Scientist: An arginine on one of the target's helices stands beside a pair of leucines, putting a positive charge next to an oily patch. The target is a STAS/SEC14 domain-containing protein from Chondromyces apiculatus.

Its sequence is: MEQTKLEAEGSPDRLTSPPPGPNYTLEERIGAHRVWLFPPDLVELQIRGDLSAPEMARLGSIFRRLSGELPWMLLSVDITHLGDLPASTRRTAAHQGHLALFAGCVMWGGSFMQRVLATMVWNAVRLLGQSHPMPPVTVVSTQAEAHAFLDTQRARRQA

The starting minibinder is: MNVDIKKLRKNIRIVIKQSGIKTDEQAEVLLKQLGEVADDPELFEIIREEFLSVLREVNAERA

In silico complex, binder last:
């Protein structure tokens, strides 16, 4: 009798660079950018090129819709191909309160300068958007580091 | 414009620790970037003053 491999559904989530594997239940496009939902809780955003203020606002609308459908969600943002983040985009991010919808957010990938841009966004949201709760956020170099950060937030929920 | 100073100082402490900011010079780099997107000059000046104050507190704790 040969046992076929029956991988348990409880295997750790895999956050591969891109594009996500076949287990997503939602895919949306915003210009060149893509958003996926990986059940039960993972929203993955892939940024490709410049991110405009209208695109940032559109992302916020998607996140608000998902928050009405999910009891809990996490955000992972692949910035490997991030272009410019104009001041208008960073301002929109800082004042929209989108991050309050998540239990944890991470940006990963990219060059040193792209990670600097990402950090500027987190700082602006935290310091200028004071009317909204801020979840744990970070910027890391690799998807593996991003995965570990998000798993920490999952462990906090279960404790 | 209503500013909750206790909440602001808590958020500043988080930024300092997560960003590894240790010197006034490092803080000023971040504050310049923040100023590019701030809508309210009076609020920004409050944030700047409180940021430097919290940094000194954090540094004193490290000593």
């Amino acid at each position: 009798m040969e046992q076929t491999k029956l991988e348990a559904e409880g295997s750790p989530d895999r956050l591969t660079s891109p594009p996500p594997g076949p287990n997503y239940t939602l895919e949306e496009r915003i210009g060149a950018h893509r958003v996926w939902l990986f059940p039960p809780d993972l929203v993955e955003l892939q940024i490709r090129g410049d991110l405009s203020a209208p695109e940032m606002a559109r992302l916020g609308s998607i996140f608000r819709r998902l928050s009405g459908e999910l009891p809990w969600m996490l955000l992972s943002v692949d910035i490997t191909h991030l272009g410019d983040l104009p001041a208008s985009t960073r301002r929109t991010a800082a004042h929209q309160g989108h991050l309050a919808l998540f239990a944890g957010c991470v940006m990963w990938g990219g060059s040193f300068m792209q990670r600097v841009l990402a950090t500027m966004v987190w700082n602006a949201v935290r310091l200028l958007g004071q009317s909204h709760p801020m979840p744990p956020v970070t910027v890391v170099s690799t998807q593996a580091e991003a995965h570990a950060f998000l798993d920490t937030q999952r462990a906090r929920r279960q404790a | 414009m209503n500013v909750d100073i206790k909440k602001l100082r808590k958020n500043i402490r988080i930024v300092i620790k997560q960003s590894g900011i240790k010197t006034d010079e490092q803080a000023e780099v971040l504050l310049k970037q923040l100023g590019e997107v701030a809508d309210d000059p009076e609020l920004f000046e409050i944030i700047r003053e409180e940021f430097l104050s919290v940094l000194r507190e954090v540094n004193a704790e490290r000593a």

How do they meet?

Colleague: All structures and binding effects here are computed predictions, with no experimental measurement behind them. That arginine is Arg126; residues numbered above 63 are the target's, the rest the binder's. The binder's first helix lies along Arg126, while Val15, Leu34 and Phe51 cover Leu127. Its second helix also reaches Arg90 and Arg91.

Scientist: The first round changes Gln18 to Glu, in helix one. What happens?

Colleague: It is expected to reduce affinity. Both side chains only graze Arg126, so the new charge gains no salt bridge, and Lys7 loses its hydrogen bond to the Gln130 backbone.

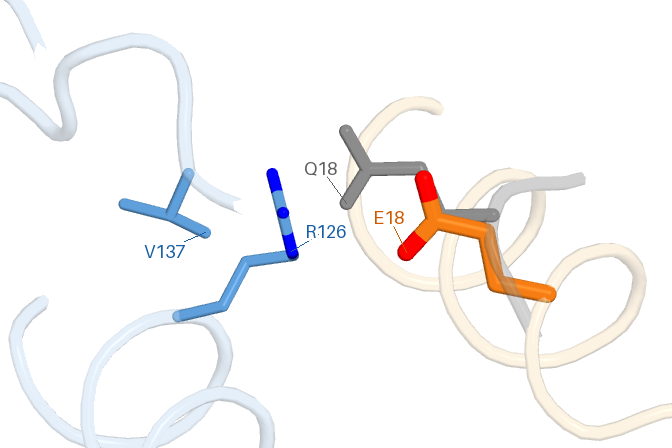
Gln18 to Glu near Arg126 and Val137, with the old side chain gray, the new one orange and target residues blue. Each close-up shows one of several predicted models, with close polar atoms joined by dashes; only those that persist from model to model count as bonds in the text.

Scientist: What about Ser19 to His, with Leu30 to Gln in helix two?

Colleague: Together they are expected to reduce affinity sharply. Ser19 skims Thr119 and Asn123, whereas histidine rests against both, and both new residues hydrogen-bond to Asn123. Those gains don't explain the loss, and neither change can be blamed alone.

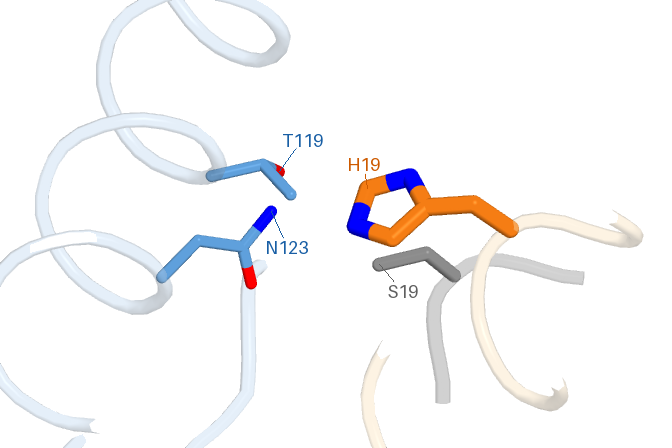
Ser19 to His beside Thr119 and Asn123.

Scientist: And Val37 to Met, in helix two?

Colleague: Expect a large reduction in affinity. Valine nestles against Ala87, Arg90 and Arg91; with methionine, no reliable binding arrangement emerges. The longer chain may not fit there.

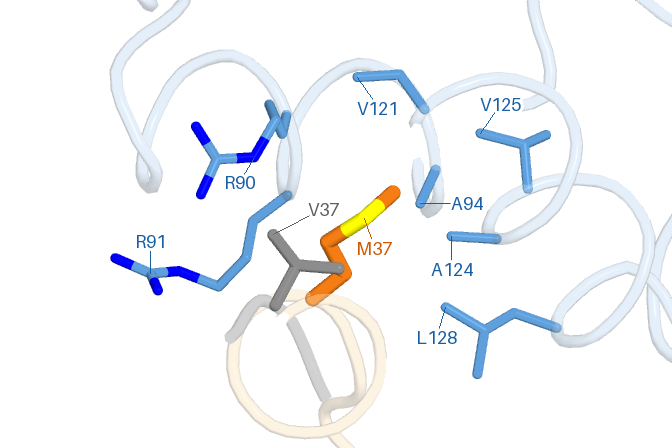
Val37 to Met among Arg90, Arg91, Ala124 and Leu128.

Scientist: In the loop after that helix, how does Asp39 to Glu fare?

Colleague: Predicted affinity is essentially unchanged. Aspartate just reaches Arg91 and His95, and the longer glutamate lies against them, without evident benefit. The start remains the running best.

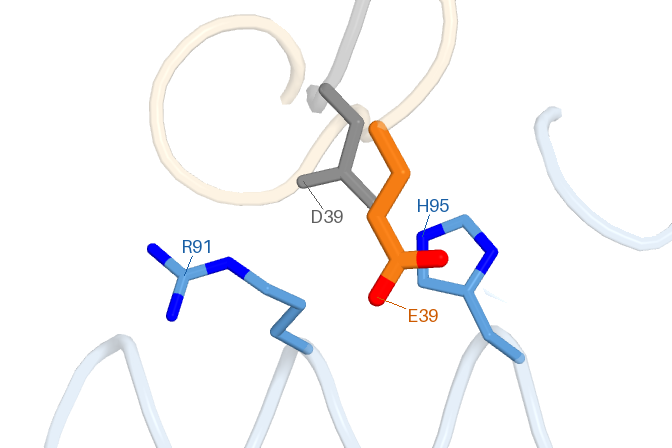
Asp39 to Glu beside Arg91 and His95.

Scientist: Back in helix two, what does Glu36 to Val do?

Colleague: That is expected to reduce affinity greatly. Glu36 forms a salt bridge with Arg90, and its backbone hydrogen-bonds to Arg91. Valine cannot pair with a charge and suits helices less well, either of which might explain why the binder's placement becomes uncertain.

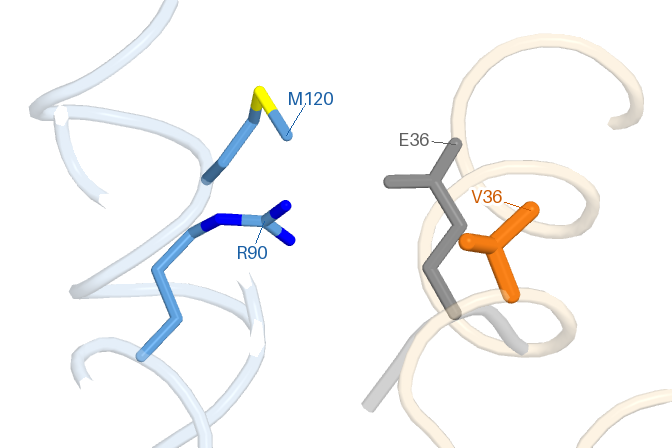
Glu36 to Val near Arg90 and Met120, overlaid on the earlier design's pose.

Scientist: Suppose Leu34 goes to Phe, and Leu43, in helix three, to Lys?

Colleague: A steep reduction in affinity is expected. Leu34 sits against Ala124, Leu127 and Leu128, while Leu43 brushes Gln130. The variant has no dependable fit. The ring could crowd the patch, or lysine could unsettle the binder's fold.

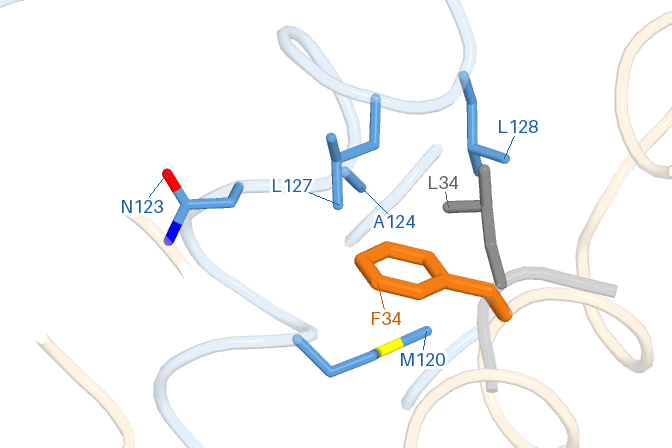
Leu34 to Phe by Ala124, Leu127 and Leu128.

Scientist: How about Leu8 to Glu, in helix one?

Colleague: This is expected to reduce affinity substantially. Leucine makes only slight contact with Leu127, yet glutamate leaves the complex poorly defined. A charge is probably costly beside that oily surface.

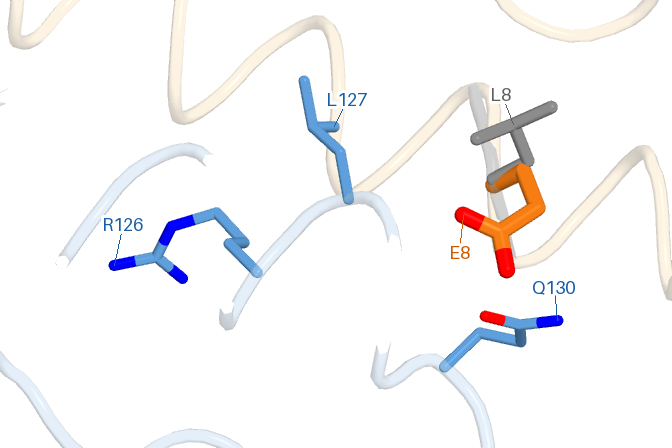
Leu8 to Glu near Arg126, Leu127 and Gln130, overlaid on the earlier design's pose.

Scientist: What if Gln18 goes to Asp?

Colleague: Affinity is expected to be much reduced. Contact with Arg126 stays marginal, so the contacts offer little explanation. Both acids fare worse than glutamine, suggesting that negative charge is unwelcome here.

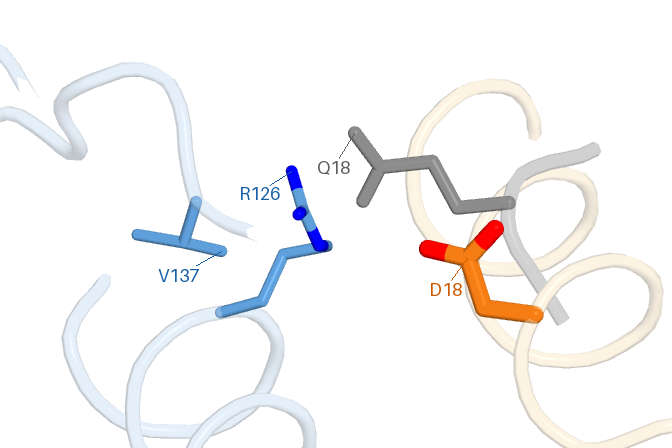
Gln18 to Asp near Arg126 and Val137.

Scientist: And Asp39 to Ala?

Colleague: The expected result is heavily reduced affinity. Alanine keeps no lasting contact with Arg91 or His95, and Lys7 loses its bond to Gln130, although Ala38 settles against Leu128. Since glutamate is tolerated, an acid facing Arg91 seems valuable.

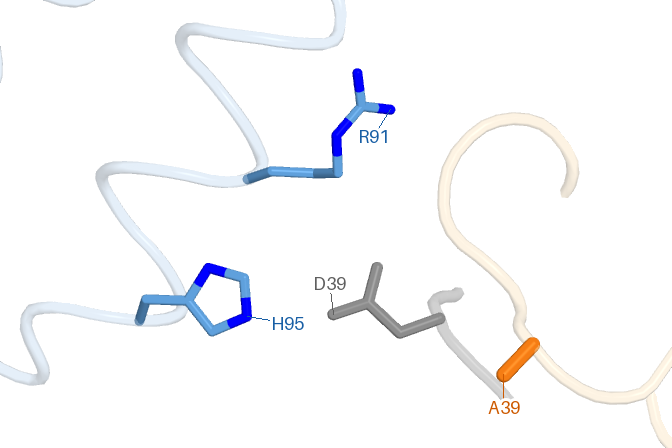
Asp39 to Ala near Arg91 and His95.

Scientist: What comes of Asn11 to Glu, in helix one?

Colleague: It is expected to reduce affinity severely. Asparagine leans on Arg126 and hydrogen-bonds to its backbone. Glutamate gives no convincing arrangement despite its complementary charge, perhaps because it is too long.

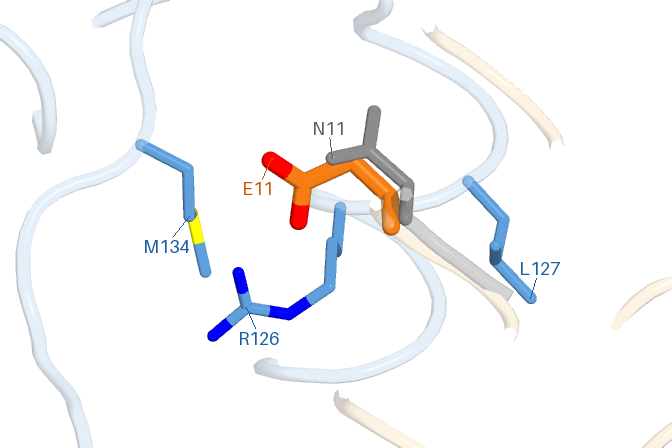
Asn11 to Glu near Arg126, Leu127 and Met134, overlaid on the earlier design's pose.

Scientist: Then Asn11 to Gln, with Ile47 to Ala in helix three?

Colleague: The pair is expected to reduce affinity by a wide margin. The binder's position is unresolved, leaving Asn11's hold on Arg126 and Ile47's light contact with Leu127 and Leu128 unaccounted for. Length could matter again, but alanine might also hollow out the binder's core.

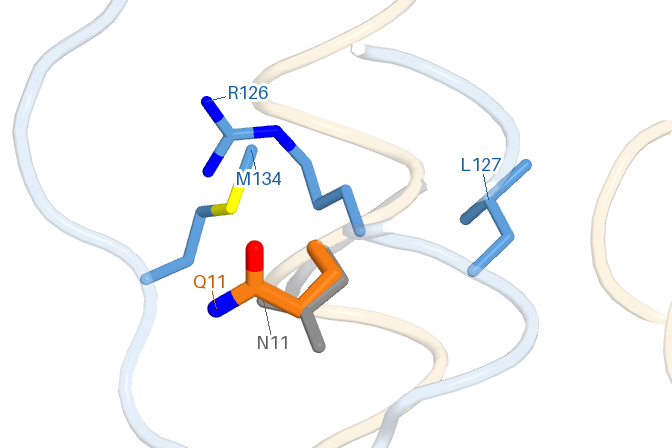
Asn11 to Gln near Arg126, Leu127 and Met134, overlaid on the earlier design's pose.

Scientist: Where does Ser19 to Glu leave us?

Colleague: It is expected to enhance affinity, and joins the running best. Like serine, glutamate only skims Thr119 and Asn123, so the contacts don't explain it. Glutamate does favor helices more, which may help.

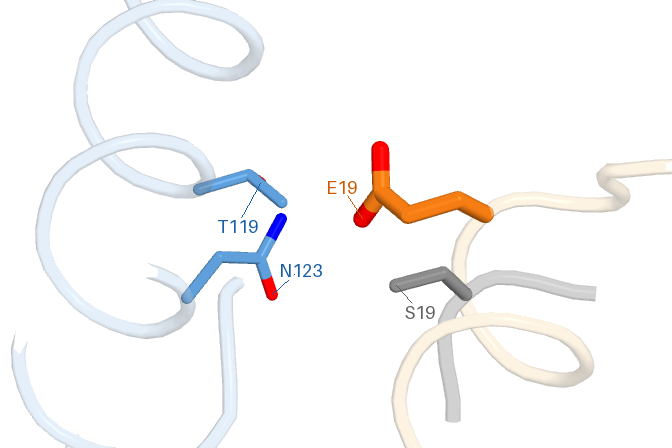
Ser19 to Glu beside Thr119 and Asn123.

Scientist: On that design, what about Leu30 to Tyr with Asp39 to Glu?

Colleague: Enhanced affinity is expected, and both are carried forward. Tyrosine keeps leucine's light contact with Asn123 and Leu127 and adds Ala124. Aspartate here rests on His95; glutamate also reaches Arg91. Gln18 gains hydrogen bonds to Asn123 and Arg126, while Glu36 loses its salt bridge. Glu39 alone is neutral in the starting design, but neither change is isolated in this one, so the credit stays with the pair.

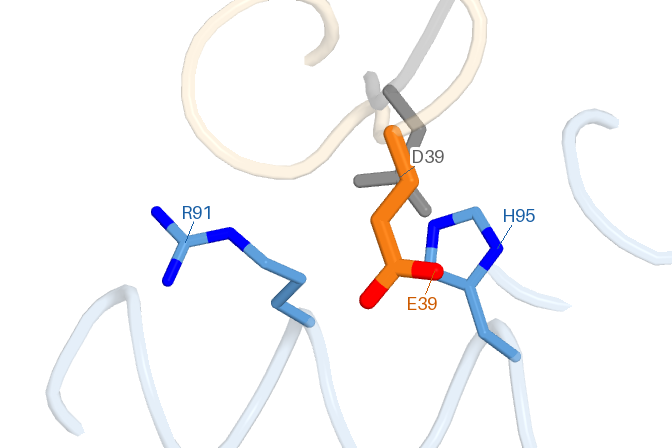
Asp39 to Glu next to Arg91 and His95.

Scientist: How does Ile47 to Val compare?

Colleague: Against the running best, it is expected to reduce affinity. The smaller residue still grazes Leu127 but loses Leu128. Ala38 meets Leu128, yet Phe51 comes off Leu127 and Gln18 loses its bond to Arg126. Isoleucine's bulk may support the surrounding interface.

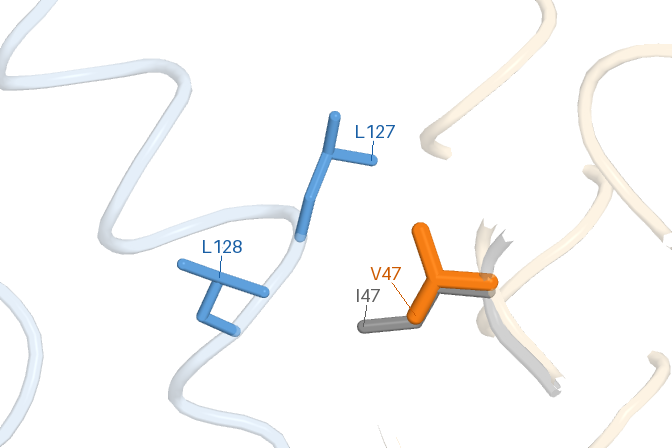
Ile47 to Val near Leu127 and Leu128.

Scientist: And Asn11 to Asp?

Colleague: This change is expected to enhance affinity, so it enters the running best. By now asparagine simply rests on Arg126; aspartate does too, and hydrogen-bonds to Gln130. Glu19 also meets Met120, and Ala38 meets Leu128. Given glutamate's result, the position seems to welcome negative charge only on a short side chain.

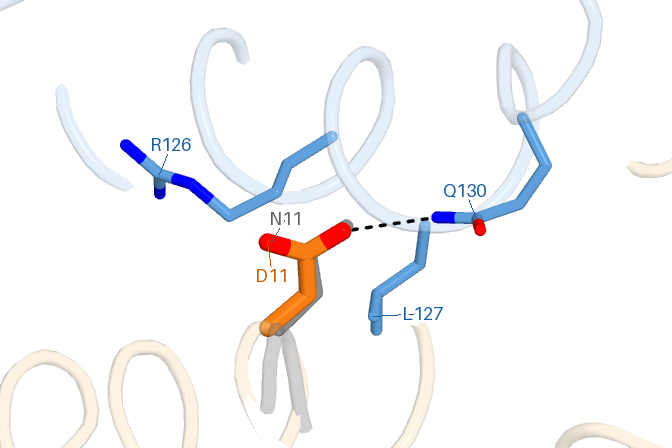
Asn11 to Asp beside Arg126, Leu127 and Gln130.

Scientist: What about Gln18 to Arg with Glu39 to Pro?

Colleague: They are expected to reduce affinity drastically, and are dropped. Gln18 hydrogen-bonds to Asn123 and Glu39 lies against Arg91 and His95, but the variant finds no trustworthy placement. Arginine may be repelled by Arg126, while proline removes the acid and constrains the loop. Either could be responsible.

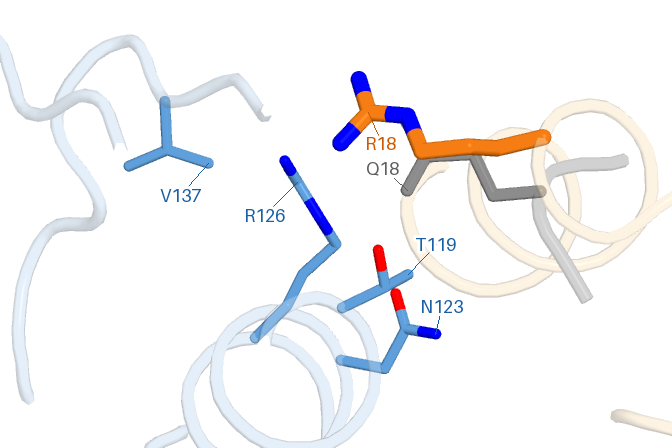
Gln18 to Arg near Thr119, Asn123, Arg126 and Val137.

Scientist: Which design is best overall?

Colleague: The one carrying Asp11, Glu19, Tyr30 and Glu39. It is expected to enhance affinity greatly over the start, and its interface is confidently predicted.

Its sequence is: MNVDIKKLRKDIRIVIKQEGIKTDEQAEVYLKQLGEVAEDPELFEIIREEFLSVLREVNAERA

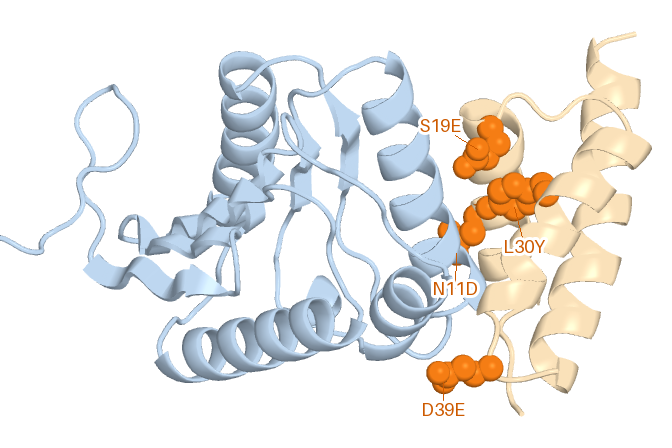
The final complex, with the target pale blue, the binder pale orange and side chains that differ from the start as orange spheres.

Scientist: So what does this target want from a binder?

Colleague: The predictions favor a hydrophobic center: Val15, Leu34 and Phe51 over Leu127, with Ile47 in support and compact Val37 against Ala87, Arg90 and Arg91. Around it, they favor short, acidic Asp11 at Arg126 and Gln130, neutral Gln18 and acidic Glu19 hydrogen-bonding to Asn123, Glu36 by Arg91, and an acid at 39 facing Arg91 and His95. Tyr30 is supported only alongside Glu39. They argue against acids at 8 or 18, longer side chains at 11 or 37, valine at 36, and smaller residues at 39 or 47.